# A minibinder for a Rhodospirillales carrier domain

Our target is a carrier domain-containing protein from Rhodospirillales, and the sequence we have may be just one domain of it.

Here is the target: MSVPPAPRDLIATALECDPDSLSDESGLGSHPQWDSMGHMAVMLALEAHYGVAISDATIRAYASFPSIRELYASLAPPGPVADGG

And here is our starting design, a helical minibinder of 90 residues: SSKKLREHVRYVEFVLMIADPILDVLKDAPEEIRERVEKYQDEILKAVENKDKKGAQKSAAELRKLLEENFDSKKLMILIEALEKLIANN

Predicted starting complex, target first:
């Protein structure tokens, strides 16, 4: 079982930006590197690492840092993760 | 139904969203190459509007080959790969 990269690292790699430049306000159109081209790079990374198909629906749904964090949280297997108890 | 029409309109809108960045990356490319890219993009858009998936896939593959033969650009490869996946998944 591989560990997918966390959203901050995934997005920063895709946008080729500093991870520290990402905030809860970051998203398509509200971050300098997160333009249309950048968003396509993010979508390819979401497909590769989180298994999200690239479609009109997913391109729209996952256009912000908080929305991608929610996606990541929803992908975690519920079974062996009892450490947060 | 109106739901299918709205989904189709969104699909066309996202195809256009990818096309604009390709043209922007190519603003310094030779005019002959830009014109050939624009021709393939027009073919893709018409195929998508007409729900011709095979036609869209064929023209996208031809565009990818043209870009690969003429440019060493990670940005262009990201955009064309995203476009091909969008077409395949719709």
């Amino acid at each position: 079982m591989s560990v997918p990269p966390a959203p901050r690292d995934l997005i920063a790699t895709a946008l080729e930006c500093d991870p520290d430049s990402l905030s809860d306000e970051s998203g398509l159109g509200s971050h300098p590197q997160w333009d249309s081209m950048g968003h396509m790079a993010v979508m390819l990374a979401l497909e590769a690492h989180y298994g999200v198909a690239i479609s009109d629906a997913t391109i729209r749904a996952y256009a912000s840092f908080p929305s991608i964090r929610e996606l990541y949280a929803s992908l975690a297997p519920p079974g062996p993760v009892a450490d947060g108890g | 139904s109106s739901k299918k029409l709205r989904e189709h309109v969104r699909y066309v809108e996202f195809v256009l969203m990818i096309a604009d960045p390709i043209l922007d990356v190519l603003k310094d490319a030779p005019e002959e190459i830009r014109e050939r890219v624009e021709k393939y993009q027009d073919e893709i858009l018409k195929a998508v509007e007409n729900k011709d998936k095979k036609g869209a896939q064929k023209s996208a593959a031809e565009l990818r080959k043209l870009l690969e033969e003429n440019f060493d650009s990670k940005k262009l490869m990201i955009l064309i790969e995203a476009l091909e996946k969008l077409i395949a998944n719709n």

The site is mostly helical. At its center, the target offers the nonpolar side chains of M37, M40, A41, L44, I54 and I59. Around them lie the acidic E16, E47 and D56 and the basic R60. The binder meets this surface with helices 1 and 4.

Every structure and binding outcome here comes from a computer model, with no experiment behind it. A script picks the swaps, and each variant is built on the best design so far and compared with it.

## Helices 1 and 4, from D56 to M37

We begin with two swaps together, E7R and E81T. The binder's E7, on helix 1, only grazes the target's D56, while E81, on helix 4, rests against the target's L44.

Predicted affinity increases, and we carry both forward. The contacts look much the same: R7 grazes D56, and T81 sits against L44. Removing negative charge near an acid or a leucine could each help, but this variant cannot tell us which matters.

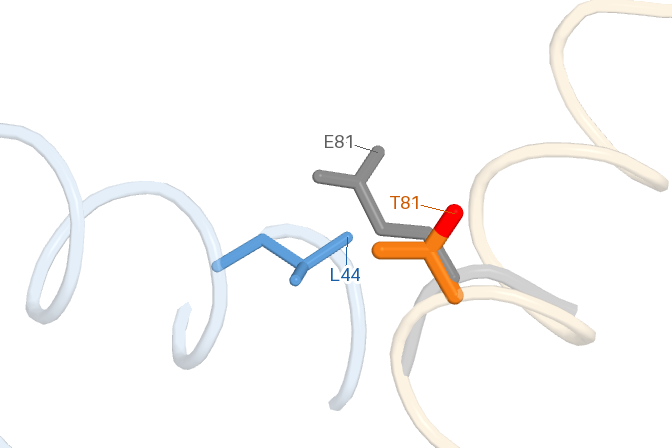
The E81T swap beside the target's L44, with the old side chain in gray, the new one in orange and the target in blue. Dashes in these pictures mark polar contacts in a single prediction; the text counts only contacts that most of the models share.

Next is L86M, farther along helix 4, where the leucine lies against the target's S55, D56 and I59.

Predicted affinity decreases sharply, so the leucine stays. Of those partners, methionine keeps only I59. The two side chains are similar in size and both nonpolar, which suggests that leucine's branched shape matters here.

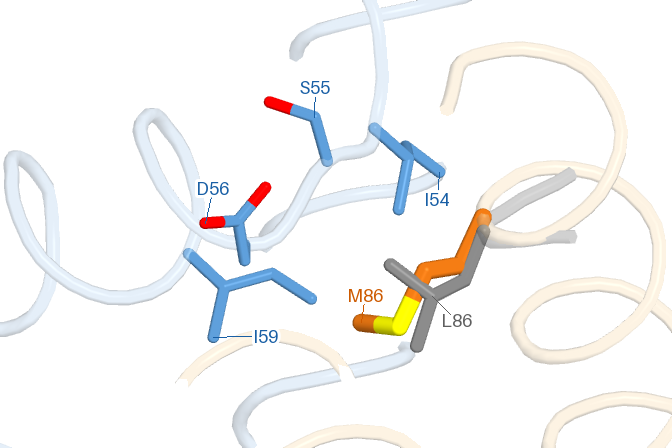
L86M with the target's I54, S55, D56 and I59.

Now take L79W. This helix 4 leucine touches the target's M37.

The result is a large decrease in predicted affinity. Tryptophan still touches M37, and the binder's P21 now does too, but its F14 loses contact with the target's D56. The bulky ring may shift how the whole binder sits. We keep L79.

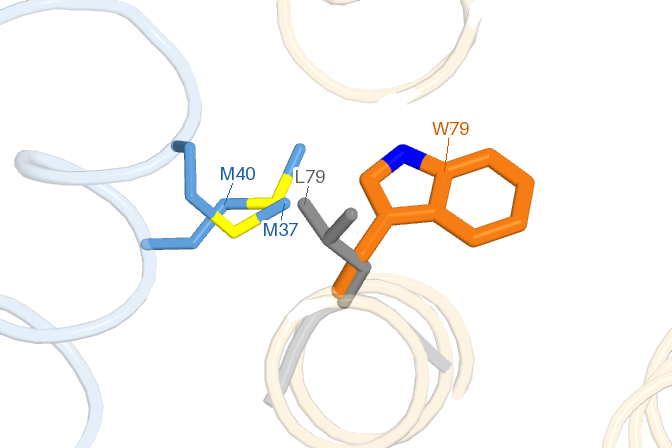
L79W with the target's M37 and M40.

## The charged edges at R60 and E47

On helix 1, the binder's R10 leans against the target's R60, putting two positive charges close together. The swap is R10L.

Predicted affinity decreases, and R10 remains. Leucine still contacts R60, while over on helix 4, T81 loses the target's L44. Removing the like charge is evidently not enough. Perhaps arginine helps position the binder, since the acidic D56 is also nearby.

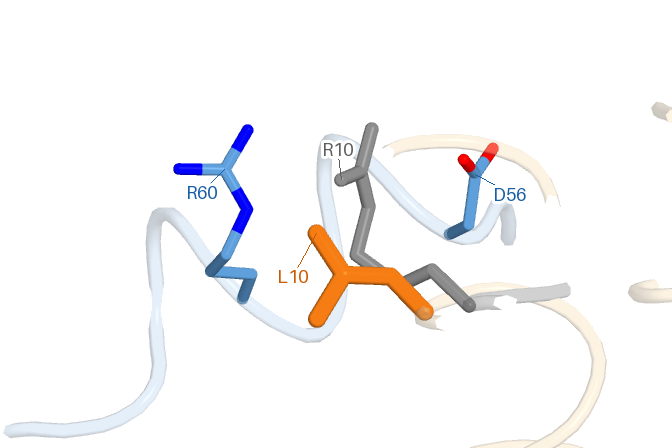
R10L with the target's D56 and R60.

Back on helix 4, we try K85R. The lysine lies along the target's L44, E47 and I54, and forms a salt bridge with E47.

Here predicted affinity holds steady, so we stay with lysine. Arginine gives up L44 but preserves the I54 contact and the salt bridge. A long side chain with a positive tip seems to serve in either form.

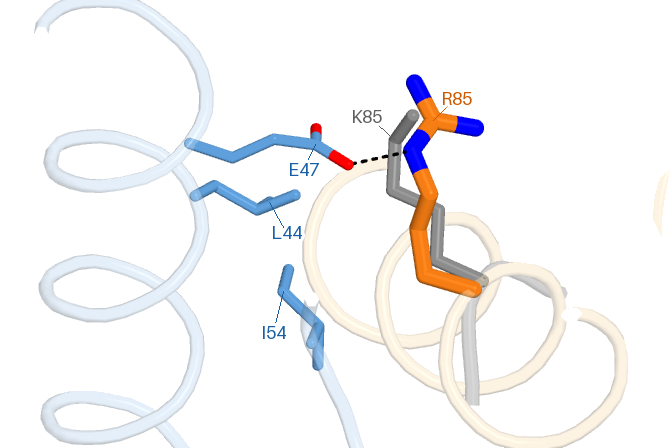
K85R with the target's L44, E47 and I54.

What about F14D? This helix 1 phenylalanine presses against the target's D56, I59 and R60.

Predicted affinity increases, and D14 joins the best design so far. The aspartate still touches I59 and now forms a salt bridge with R60, as does the binder's neighboring E13. The likely lesson is that this exposed arginine is better matched by negative charge than by an aromatic ring.

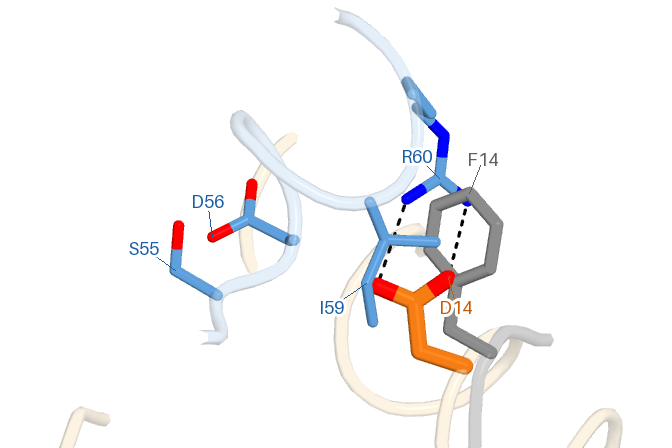
F14D with the target's S55, D56, I59 and R60.

## Helix 4 beside I54, and helix 3

We return to position 86 with L86V. In the current design, the leucine's steady partner is the target's S55.

With valine, predicted affinity decreases steeply, and we discard the swap. V86 barely reaches I54 and I59, and the binder's L79 loses the target's M40. Valine is shorter and branches next to the backbone, so, like methionine, it probably cannot fill the space as leucine does.

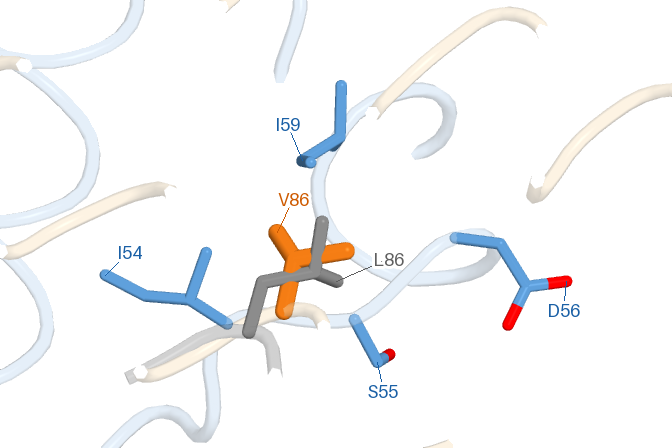
L86V with the target's I54, S55, D56 and I59.

Next door, K85S replaces the lysine that spans the target's L44, E47 and I54.

This time we see a decrease in predicted affinity, so K85 stays. Serine touches I54 and makes a hydrogen bond to E47, but the salt bridge and the L44 contact are gone. A short, neutral side chain apparently does only part of the job.

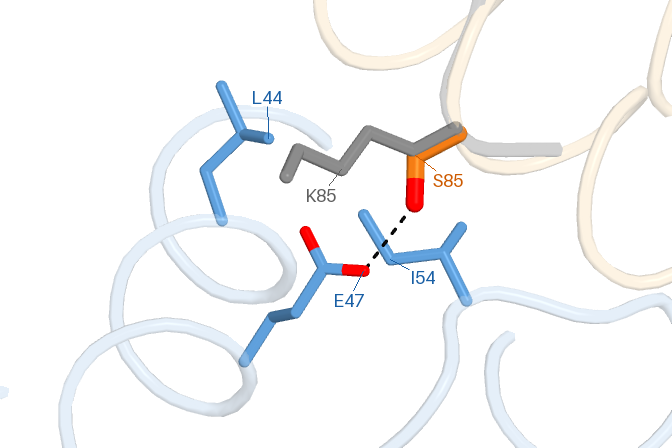
K85S with the target's L44, E47 and I54.

L66F takes us to helix 3, where the leucine has no steady contact with the target.

Predicted affinity is essentially unchanged. Phenylalanine finds no steady partner either, as you might expect away from the interface, and we keep the leucine.

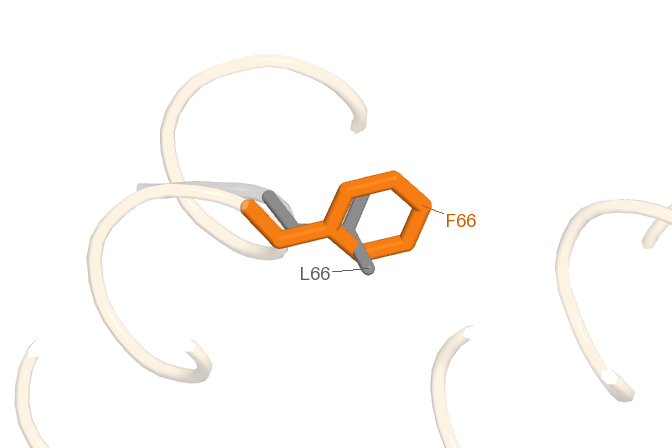
L66F, with no target residue close enough to be drawn.

## Around I59, M40 and M37

The next variant combines D14N and A82R. The binder's D14 touches the target's I59 and pairs with R60, while A82, on helix 4, nestles against M40 and L44.

Predicted affinity decreases drastically, and neither swap is kept. The model cannot place this variant with confidence, so we have no reliable contacts to read. Asparagine removes the charge facing R60, and arginine brings bulk and charge to a nonpolar spot. Either or both could be responsible.

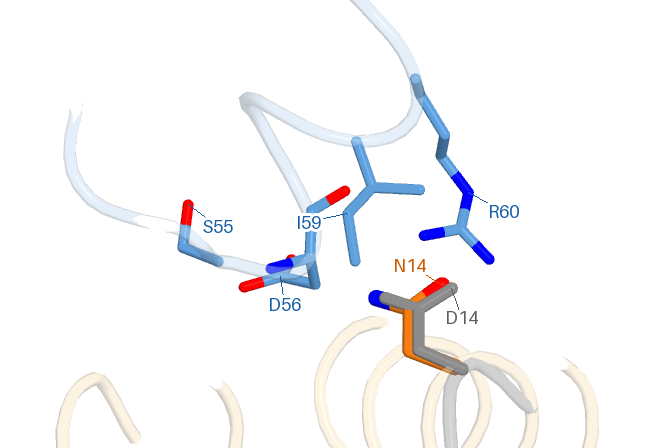
D14N, with the variant laid onto the earlier design's pose, beside the target's S55, D56, I59 and R60.

Then comes P21A, on helix 1, where the proline just brushes the target's S36 and M37.

Predicted affinity increases, and we carry A21 forward. Alanine has no steady contact with the target, so the contacts do not explain the gain. Proline lacks the backbone hydrogen needed for helical hydrogen bonding, and alanine may simply make a more regular helix.

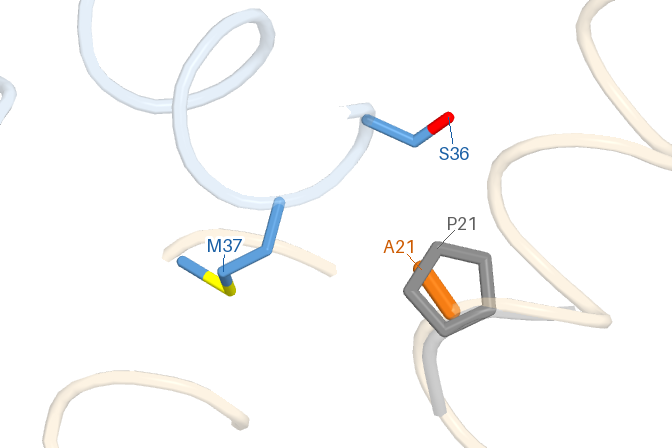
P21A with the target's S36 and M37.

Now we change position 82 alone, with A82M. Recall that the alanine sits against the target's M40 and L44.

There is a steep decrease in predicted affinity, and alanine stays. Methionine keeps both partners and adds the target's M43, I54 and I59. Elsewhere, the binder's R10 gains contact with D56, while D14 loses I59. So touching more of the target need not help: the larger side chain probably wedges itself where helix 4 needs to lie close.

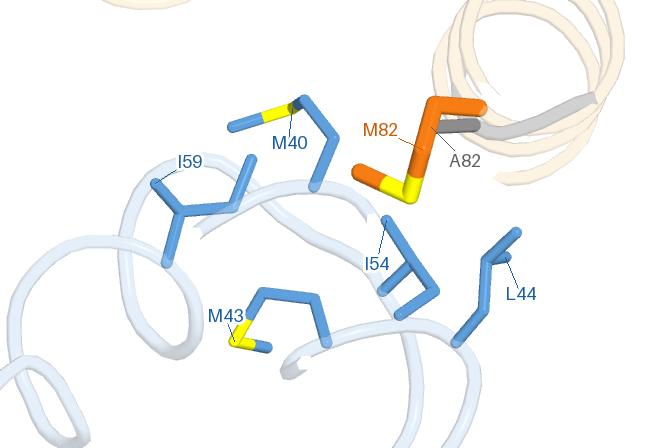
A82M with the target's M40, M43, L44, I54 and I59.

Near the start of helix 4, K75I replaces a lysine that rests on the target's M37.

Predicted affinity decreases by a wide margin, so we retain K75. Isoleucine touches M37 too, but the binder's I78 no longer does. Although a nonpolar side chain is a natural partner for methionine, this stiff, branched one may crowd a spot that lysine's flexible chain fits.

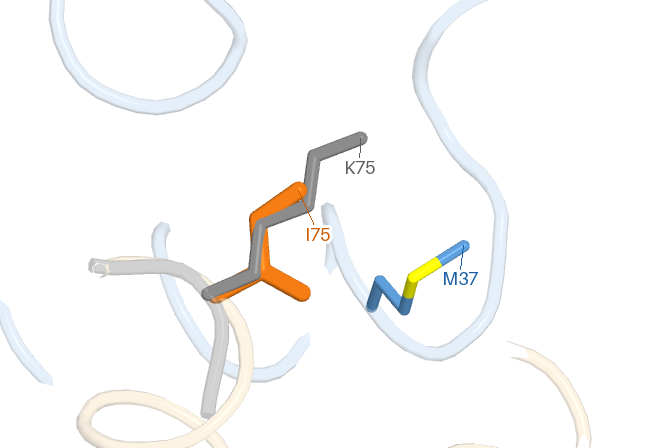
K75I with the target's M37.

## The surface from E47 to D56

Consider K85F, which puts an aromatic ring in place of the lysine that contacts the target's L44 and I54 and pairs with E47.

Predicted affinity decreases heavily, and the swap is dropped. No dependable pose emerges. Phenylalanine could in principle cover nonpolar surface, but it offers E47 no charge partner, and its rigid ring may fit poorly.

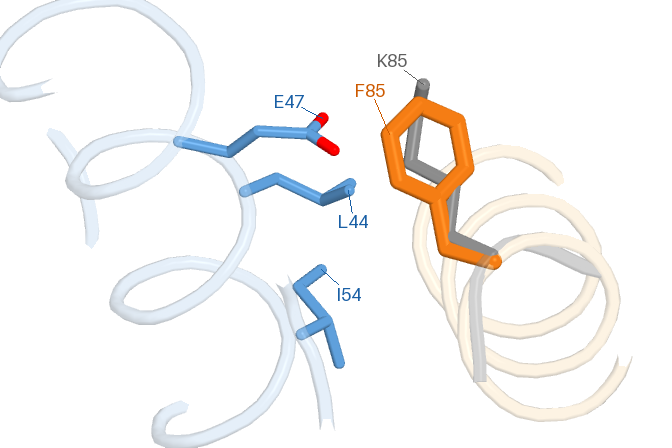
K85F, laid onto the earlier design's pose, with the target's L44, E47 and I54.

R7E restores the starting residue on helix 1. By now, the binder's R7 has settled into a salt bridge with the target's D56.

Predicted affinity barely moves, and we keep R7. Glutamate only skims D56, while the binder's N90 gains a hydrogen bond to it. That salt bridge therefore looks dispensable. It also hints that E81T mattered more in our first pair of swaps, though the design has changed since then.

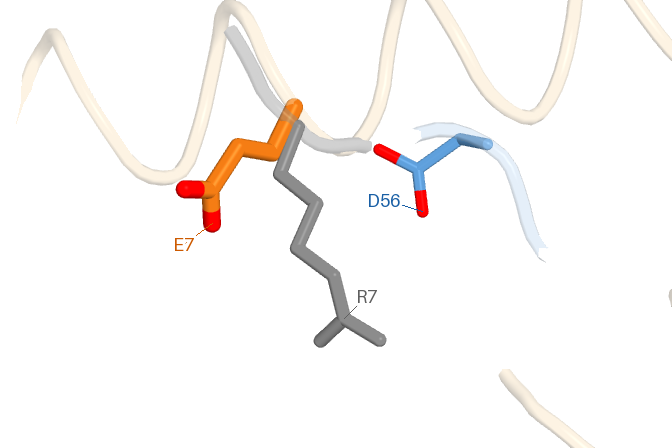
R7E with the target's D56.

With K85V, a small branched side chain replaces the lysine lying across the target's L44, E47 and I54.

The decrease in predicted affinity is large, and lysine stays. The model finds no convincing placement for this variant. Across this position, the pattern suggests that reach and positive charge matter: arginine has both, serine at least hydrogen-bonds to E47, and phenylalanine and valine offer that acid no polar group.

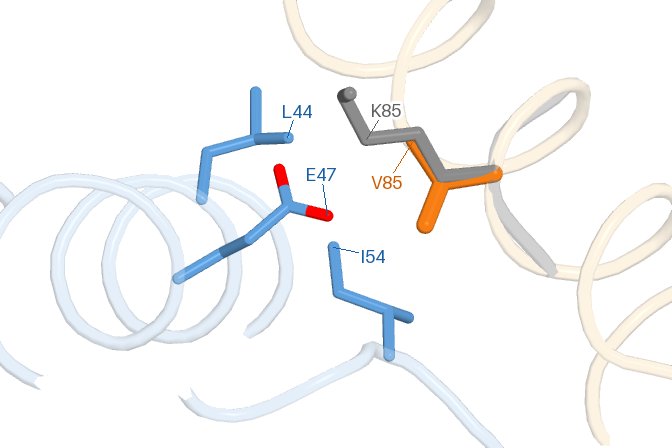
K85V, laid onto the earlier design's pose, with the target's L44, E47 and I54.

We revisit L86M, now in a design that carries D14 and A21. The leucine still rests against the target's S55.

Predicted affinity decreases, though less severely than before, and we keep L86. Methionine makes only glancing contact with I54 and I59, and the binder's D14 loses I59. The apparent preference for leucine's shape survives the changes on helix 1.

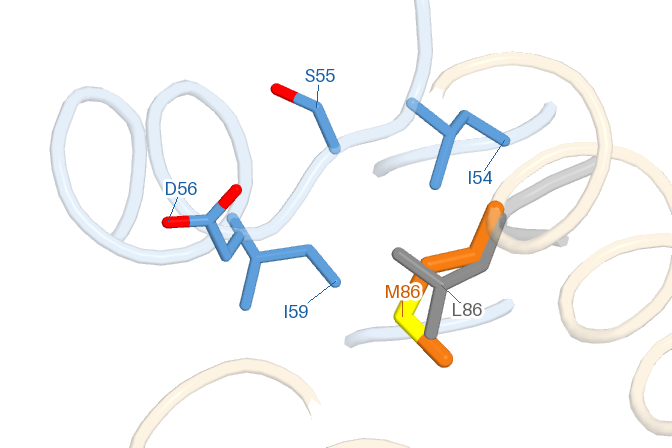
L86M in this later design, with the target's I54, S55, D56 and I59.

On helix 1, Y11T replaces a tyrosine that hardly touches the target's D56.

We see no real change in predicted affinity, so Y11 remains. Threonine is just as marginal a neighbor of D56, although the binder's R10 gains contact there. The aromatic ring seems to contribute little to this interface.

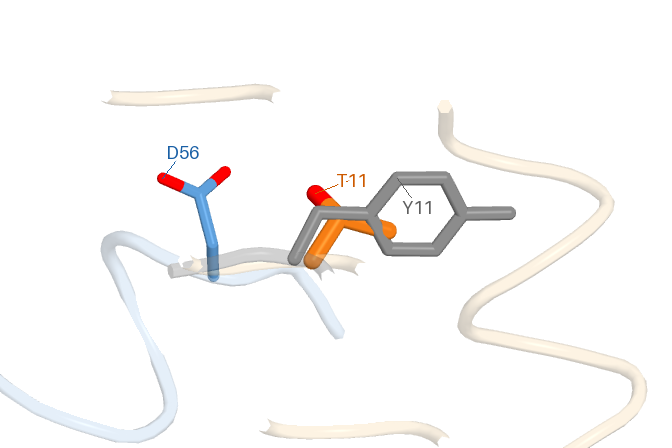
Y11T with the target's D56.

## The whole interface

The best design overall is the one we reached with P21A, and it carries E7R, F14D, P21A and E81T. Its predicted affinity is far higher than that of the starting design, and the model is confident about its interface.

Here is its sequence: SSKKLRRHVRYVEDVLMIADAILDVLKDAPEEIRERVEKYQDEILKAVENKDKKGAQKSAAELRKLLEENFDSKKLMILITALEKLIANN

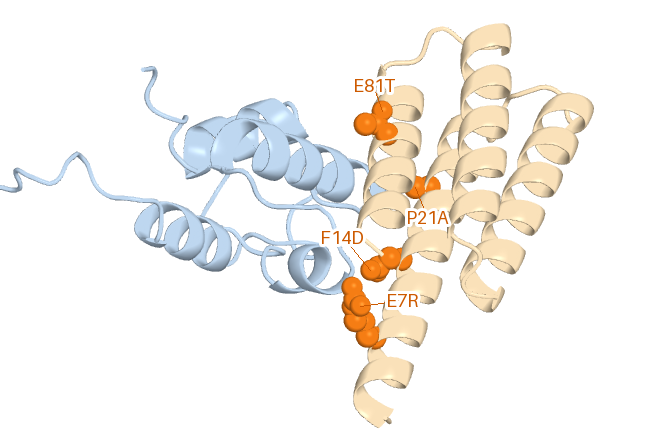
The whole final complex, with the target in pale blue, the binder in pale orange and the side chains that differ from the start as orange spheres.

So what does this target want? The predictions favor a close fit of helix 4 across the target's M37, M40, A41 and L44, made by the binder's K75, I78, L79, T81 and A82. They favor a flexible chain at 75, leucine over tryptophan at 79, and a small residue at 82. Farther along, position 85 does best with a long, positive side chain for the target's E47, and 86 with leucine beside S55. The binder's K74 pairs with the target's E16 and its N89 hydrogen-bonds to the backbone of I54, but these two, like I78, remain untested.

On helix 1, the predictions favor an acid at 14, which joins E13 in pairing with the target's R60. They prefer arginine at 10, which ends up in a salt bridge with D56, and alanine over proline at 21. Positions 7 and 11 tolerate the alternatives tried, as does 66 on helix 3.

To preserve predicted affinity, avoid extra bulk at 79 and 82, isoleucine at 75, an uncharged residue at 85, and methionine or valine at 86. Even the nonpolar center of this site appears to care more about a side chain's shape than about how greasy it is.